Target, the H/ACA RNA-protein complex protein Gar1 from Sulfolobaceae: MRSTKTIPIGEFESLVLGDKWLIRADSNFDYAKNDPSGLVLLDKNQRRVAKVLDVLGNVSKPYLLAEPMASIPSGKIFLEIPQRKHSRKNRR

Starting nanobody, numbered sequentially along the chain: EVQLVESGGGVVQPGGSLRLSCAASGFIFRLFNMYWYRQAAGIERELIASINDVGIAQYVDSVKGRFTISRDNSENTMYLQMNSLRAEDTGLYYCAASRFDFRTGELTSYWGQGTLVTVSS

Predicted starting complex, target first:
């Protein structure tokens, strides 16, 4: 059971840098405040499909650069956001 | 002036094949990623295949194994080989091109006018 939040973040746009993905990303998300680099992207069935490498573009037309882990998903792509927890015992 | 001109559409029976072409001019073709989209009546245009500037292709699941995208940079032309056609493949097929400039963060996009594919018995 994961203690994570998922939000819709974009859709596949193109291949770049050989086999990496450029994802047209939601411009309403604040990437400067909430850098998604290193976070996992999910398809509509919550399958892990890619990992965010960087945020590209500008505030009005943001893109995510991602390392693929699966086939290109059709439709919406979601960002997995780890929840911050306080006073946790060891979870190793 | 940038132009993308699709050709090769037509009427075919289920199980048949068609080959679409997209002739490009007005930009440096070899630097652009190329795409096929389709639009059935009453629904939004959908991406079906892409091929990047070095020839790596990707497909959506609904066409994988049946459609093959390819490009010939010496002829400034992209192709879509469509096999095992089904009624749901009926629609207007568009050629598109894009290039992302990593220095500026800007995406340049061009679109063709479309070629009609009808799959009917």
């Amino acid at each position: 059971m994961r203690s994570t939040k998922t939000i819709p973040i974009g859709e596949f746009e193109s291949l770049v840098l050989g086999d990496k993905w450029l994802i047209r990303a939601d411009s309403n998300f604040d990437y400067a405040k909430n850098d998604p680099s290193g976070l996992v992207l999910l398809d509509k069935n919550q399958r892990r499909v890619a990992k965010v490498l960087d945020v590209l573009g500008n505030v009005s037309k943001p893109y995510l650069l991602a390392e693929p882990m699966a086939s290109i998903p059709s439709g919406k792509i979601f960002l997995e956001i780890p929840q911050r927890k306080h006073s946790r015992k060891n979870r190793r | 002036e940038v132009q993308l001109v699709e050709s090769g559409g037509g009427v075919v029976q289920p199980g048949g094949s068609l080959r679409l072409s997209c002739a490009a001019s007005g930009f440096i073709f070899r630097l652009f990623n190329m795409y096929w989209y389709r639009q059935a009546a009453g629904i939004e245009r959908e991406l079906i295949a892409s091929i990047n500037d070095v020839g790596i292709a990707q497909y959506v699941d609904s066409v994988k194994g049946r459609f093959t995208i390819s490009r010939d940079n010496s002829e400034n032309t992209m192709y879509l080989q469509m096999n095992s056609l089904r009624a749901e493949d009926t629609g207007l097929y568009y050629c598109a091109a894009s290039r992302f400039d990593f220095r500026t963060g800007e995406l340049t996009s061009y679109w063709g006018q479309g070629t009609l594919v009808t799959v009917s018995s």

All structures and effects described here come from computational prediction, not from measurement.

## Mutant 1: Y35W and I56R

Replacing binder Y35 with tryptophan and I56 with arginine gives a poorer predicted binder than the starting nanobody, which remains the working design. Y35, in CDR1, originally rests against target S14, while I56, in CDR2, grazes target L15. Both new side chains are larger and may crowd this strand, but the mutant cannot be placed reliably on the target.

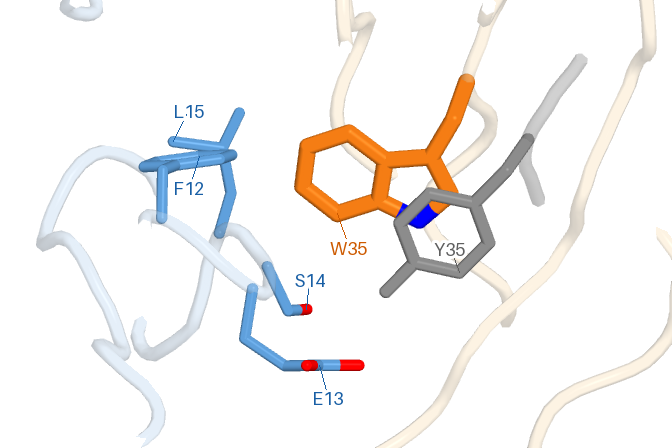
Y35W beside target F12, E13, S14 and L15, with the old side chain in gray, the new one in orange and target residues in blue. Each close-up shows one of several predicted models, with close polar atoms joined by dashes; some don't hold up in repeat predictions, and the text doesn't count them.

## Mutant 2: Y35F and S50D

The Y35F/S50D mutant is expected to be a weaker binder than the working design. Phenylalanine removes the hydroxyl from the ring that meets target S14, and aspartate adds charge at a CDR2 position with no consistent target contact. Burying that charge could be costly, although the modelled complex is too uncertain to show this.

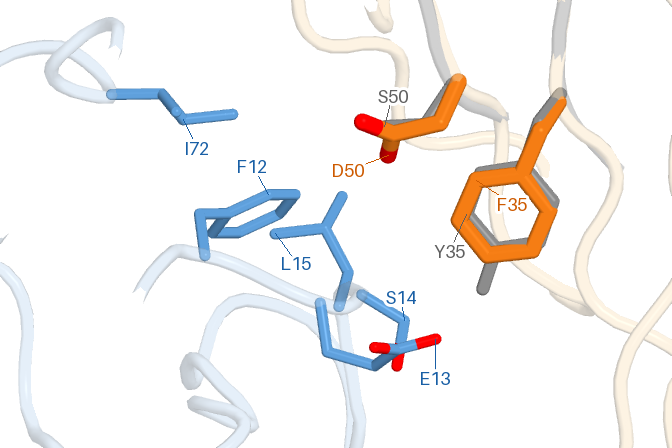
Y35F and S50D overlaid on the working design's pose, with target F12 to L15 and I72.

## Mutant 3: Q58L and F102M

Together, Q58L and F102M make a poorer predicted binder. In the working design, Q58 of CDR2 lies against target I72, and F102 of CDR3 covers target V16, L17 and L56. Both replacements are nonpolar, like these partners, so the old contacts do not explain the loss, and the new ones are unresolved.

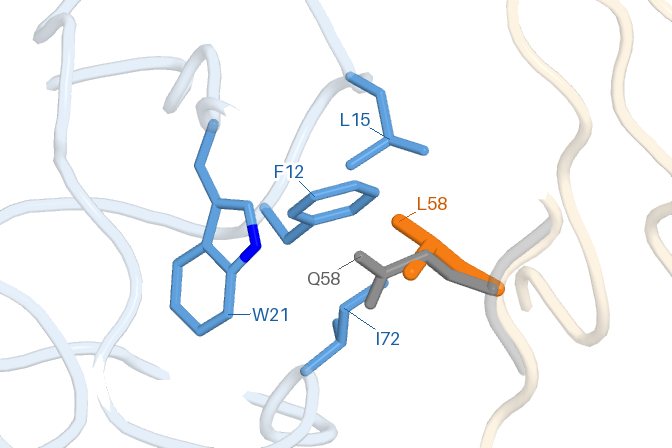
Q58L overlaid on the working design's pose, with target F12, L15, W21 and I72.

## Mutant 4: S50M and I56Q

A weaker binder is expected when CDR2 carries S50M and I56Q. Neither original residue makes much contact: S50 has no regular partner, and I56 only brushes target L15. Methionine may need more room than position 50 offers, but there is no dependable binding geometry to confirm it.

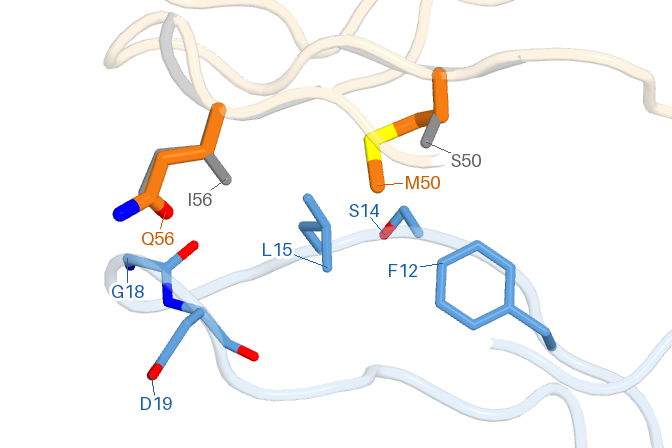
S50M and I56Q overlaid on the working design's pose, with target F12, S14, L15, G18 and D19.

## Mutant 5: Q58Y and F102Y

With Q58Y and F102Y, the nanobody is a poorer predicted binder. A rigid ring replaces the flexible amide next to target I72, and a hydroxyl is added to the ring facing target V16, L17 and L56. That nonpolar patch may accommodate a hydroxyl poorly, though the mutant's placement is uncertain.

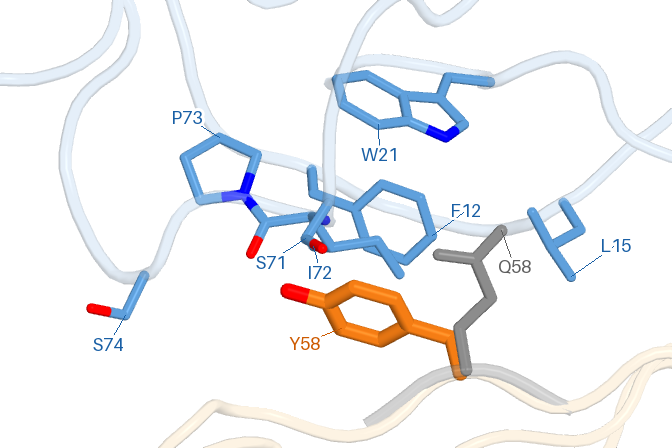
Q58Y overlaid on the working design's pose, with target F12, L15, W21 and S71 to S74.

## Mutant 6: Q58W and G105L

Combining Q58W with G105L is expected to yield a weaker binder. Tryptophan adds bulk where Q58 meets target I72, and leucine replaces a CDR3 glycine that skims target G57 and Y63. No trustworthy complex emerges, so crowding and reduced loop flexibility are only possible causes.

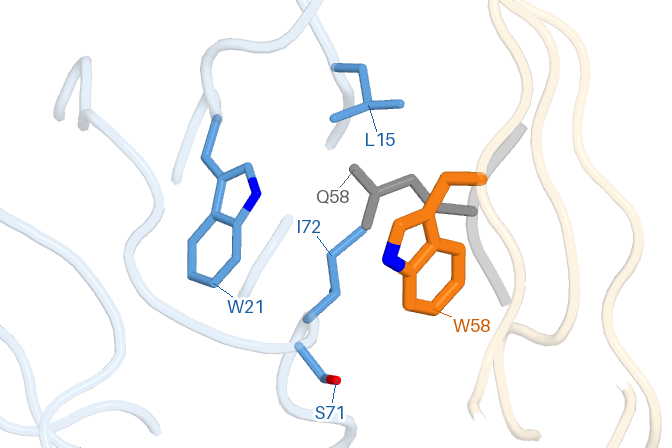
Q58W with target L15, W21, S71 and I72.

## Mutant 7: Q58M and S98D

The pair Q58M and S98D produces a poorer predicted binder. Methionine could preserve the contact with target I72 but lacks glutamine's hydrogen-bonding amide. In CDR3, aspartate puts a charge where S98 lightly touches target S14. The new contacts cannot be assigned, and the two effects cannot be separated.

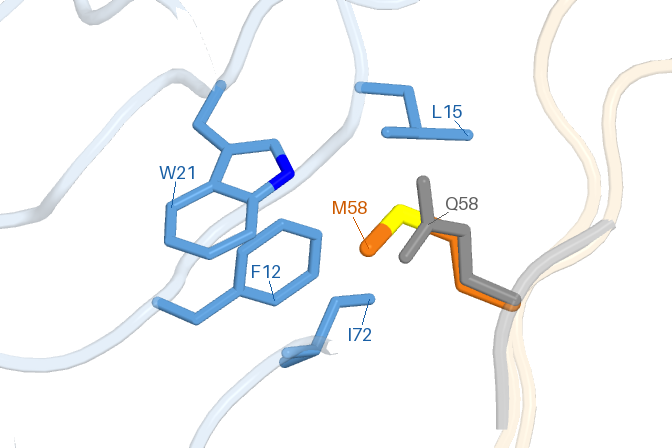
Q58M overlaid on the working design's pose, with target F12, L15, W21 and I72.

## Mutant 8: Q58W and F102V

This mutant, carrying Q58W and F102V, is expected to be a weaker binder, so the starting sequence is still the working design. The side chain beside target I72 grows, while the one covering target V16, L17 and L56 shrinks. Valine may be too short for that patch, but the mutant has no well-defined pose.

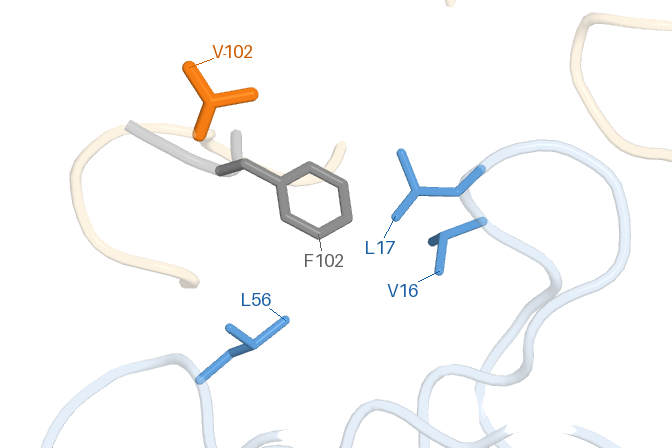
F102V overlaid on the working design's pose, with target V16, L17 and L56.

## Mutant 9: N52S and F102L

N52S with F102L gives a far better predicted binder, and both replacements enter the working design. In CDR2, S52 retains asparagine's hydrogen bond to the backbone of target G18 and sits against G18 instead of L15. L102 keeps target L17 but gives up V16 and L56.

Elsewhere, binder Y35 and S98 gain hydrogen bonds to target S14, and binder I56 settles against target D19. The smaller side chains may let the whole binding face seat more closely, although neither can be credited alone.

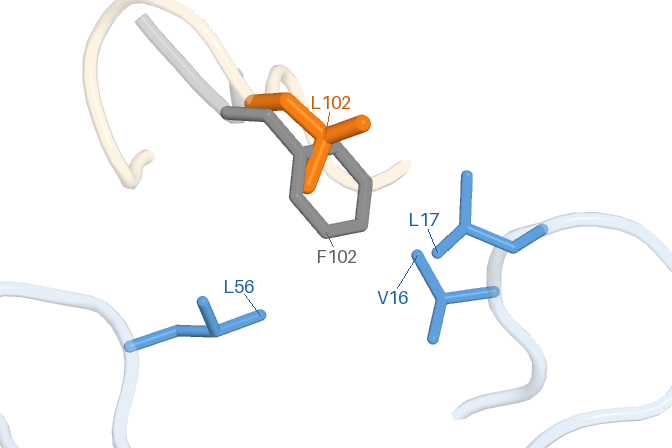
F102L with target V16, L17 and L56.

## Mutant 10: V54Q and Q58L

Relative to the new working design, V54Q with Q58L is expected to make a much weaker binder. V54, in CDR2, has only a glancing contact with target G18. Q58, however, now hydrogen bonds to target W21 and the backbone of D19 while lying against I72. Leucine cannot form those bonds, a plausible cost even though the mutant's own contacts are undetermined.

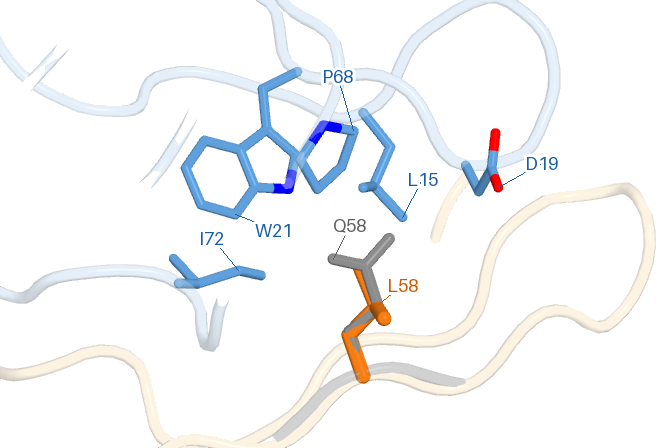
Q58L overlaid on the working design's pose, with target L15, D19, W21, P68 and I72.

## Mutant 11: Y35R and S98H

A far poorer predicted binder results from Y35R and S98H. In the working design, Y35 lies across target F12, S14 and L15 and hydrogen bonds to S14 and the L15 backbone. Binder S98 also bonds to target S14. A long cation and an imidazole ring may fit badly against this strand, though no reliable arrangement is obtained.

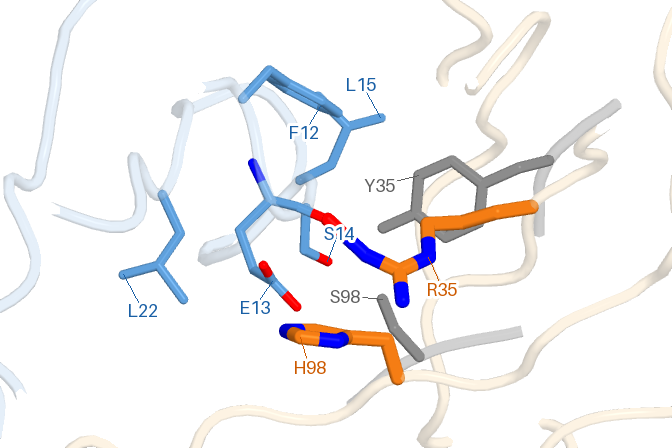
Y35R and S98H with target F12 to L15 and L22.

## Mutant 12: S50M and L102Q

Introducing S50M and L102Q is expected to give a much weaker binder. S50 now sits against target L15, leaving perhaps too little space for methionine, and glutamine puts a polar amide where L102 meets the nonpolar target L17. Both explanations are tentative because the mutant's position on the target is unclear.

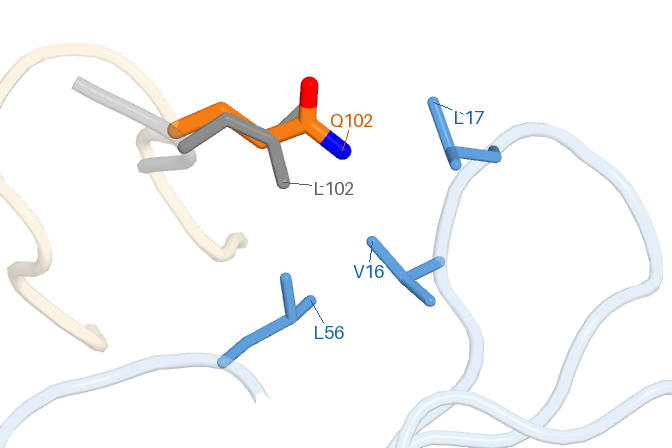
L102Q overlaid on the working design's pose, with target V16, L17 and L56.

## Mutant 13: Y59K and G105P

The Y59K/G105P mutant is a far poorer predicted binder. Y59, in CDR2, only grazes target S71 and I72, whereas K59 hydrogen bonds to S71 through its own backbone. P105 rests on target G57, replacing glycine's faint contact with Y63, and binder S50 loses target L15. These changes hardly account for so large a drop; proline may constrain CDR3 unfavorably.

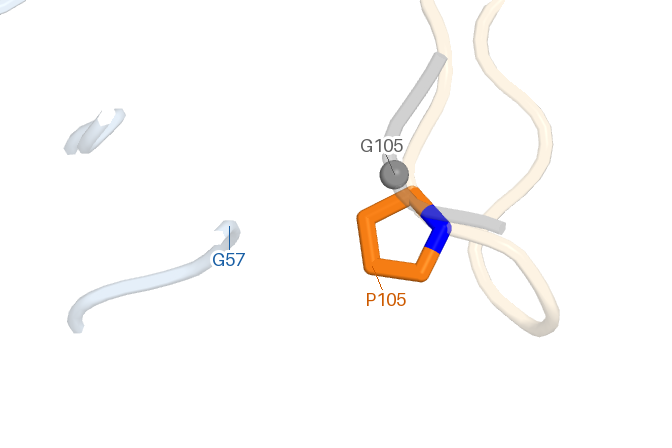
G105P with target G57.

## Mutant 14: S98D and S109K

S98D and S109K, both in CDR3, make a better predicted binder and are carried into the working design. D98 keeps the hydrogen bond to target S14 and now also nestles against it. Where S109 has no consistent partner, K109 forms a salt bridge with target E13 and hydrogen bonds to its backbone. S98D also occurs in mutant 7, a poorer predicted binder, so the accompanying replacement or the background probably matters.

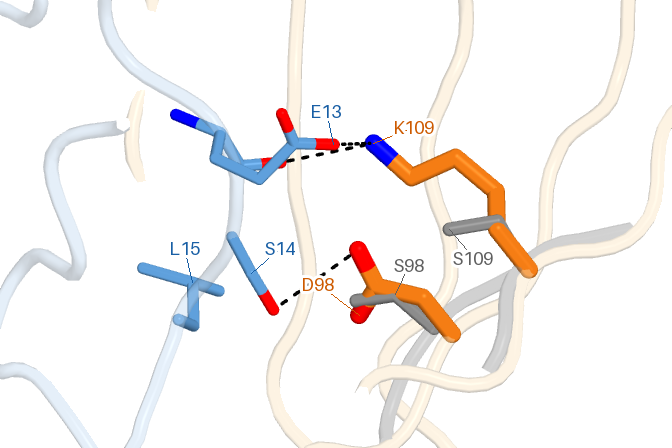
S98D and S109K with target E13, S14 and L15.

## Mutant 15: F100H and L107H

With F100H and L107H in CDR3, the nanobody is expected to be a weaker binder. F100 fits against target V16, L22 and Y63; H100 loses V16 but adds a hydrogen bond to target E13. H107 contacts E13 as leucine does, and binder L102 gains target L22. However, binder K109 loses its bonds to target E13, and binder Y35 its hydrogen bond to target S14. The gains apparently do not offset these losses and the reduced hydrophobicity.

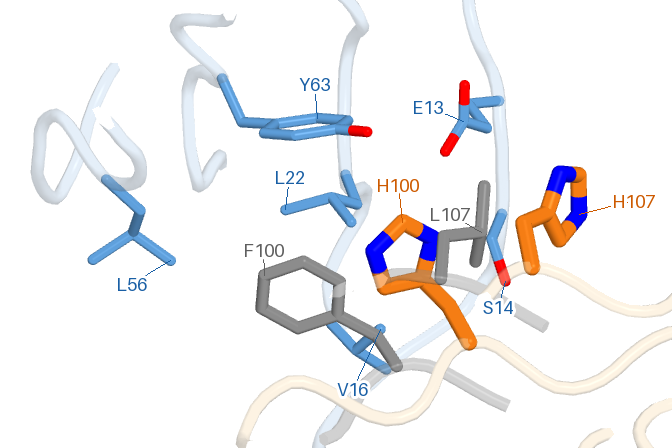
F100H and L107H with target E13, S14, V16, L22, L56 and Y63.

## Mutant 16: S52Q and I56H

The CDR2 replacements S52Q and I56H give a far poorer predicted binder. Q52 preserves the backbone hydrogen bond to target G18 and also reaches L15, but H56 gives up isoleucine's contact with target D19. Binder N33, V54 and Q58 lose interactions with target L15, G18 and the D19 backbone, respectively, and binder D98 approaches the similarly charged target E13. The longer side chain at 52 may displace CDR2 from the target loop.

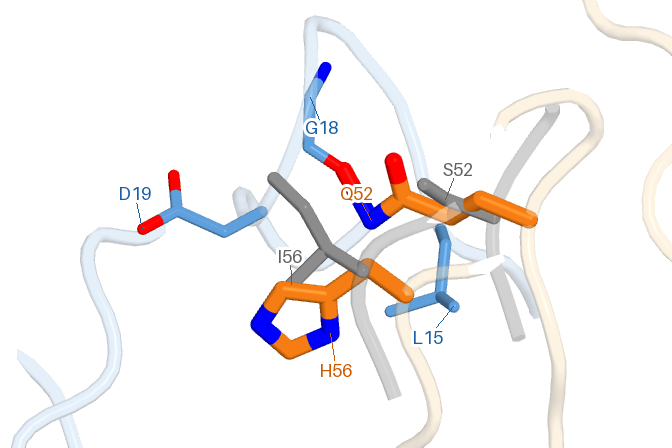
S52Q and I56H with target L15, G18 and D19.

## Mutant 17: Y35L and K109N

The mutant bearing Y35L and K109N is expected to be a stronger binder and becomes the working design. L35 only brushes target F12 and E13, surrendering tyrosine's packing and hydrogen bonds, and N109 drops the salt bridge and backbone bond to target E13.

These local losses do not explain the improvement, which may come from a reseating of the interface. Binder N33 moves its hydrogen bond from the target L15 backbone to S14, while binder S52 and Q58 both close onto target L15.

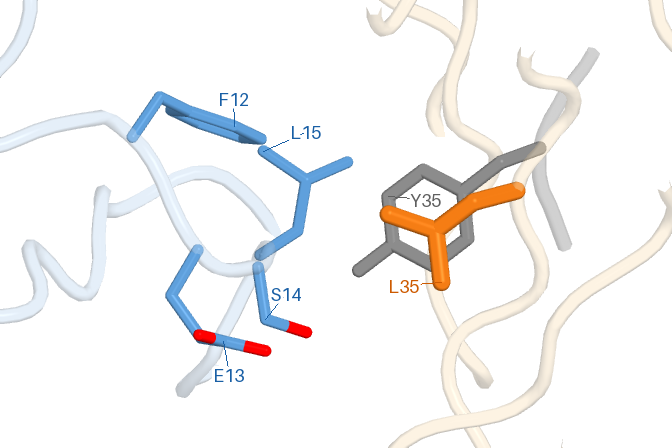
Y35L with target F12, E13, S14 and L15.

## Final design and target preferences

Mutant 17 is the best design overall and a far better predicted binder than the start, with a confidently modelled interface. Its net replacements are Y35L, N52S, S98D, F102L and S109N.

Final sequence: EVQLVESGGGVVQPGGSLRLSCAASGFIFRLFNMLWYRQAAGIERELIASISDVGIAQYVDSVKGRFTISRDNSENTMYLQMNSLRAEDTGLYYCAADRFDLRTGELTNYWGQGTLVTVSS

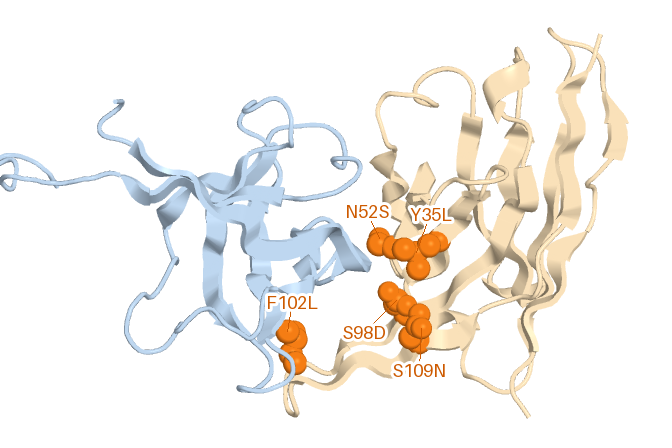
The final complex, with the target in pale blue, the binder in pale orange and side chains that differ from the start as orange spheres.

The predictions favor a binder whose CDR2 fits closely around target L15, G18 and D19. They prefer serines at binder positions 50 and 52, aliphatic residues at 54 and 56, and glutamine at 58, which bonds to target W21 and the D19 backbone. Short polar side chains, binder N33 and D98, engage target S14. Binder L47, Y59 and V60 hold target I72, while framework D61 and K64 bond to target S71.

In CDR3, the favored contacts are largely nonpolar: F100 against target L22, L56 and Y63, L102 against target L17, and L107 along target E13. Leucine suffices at binder position 35, and a salt bridge to target E13 appears dispensable.

Because all replacements come in pairs, single-position preferences remain inferences. With that limit, the predictions disfavor replacing binder Q58, enlarging 50, 52 or 105, placing tryptophan or arginine at 35, and making 56, 100, 102 or 107 polar.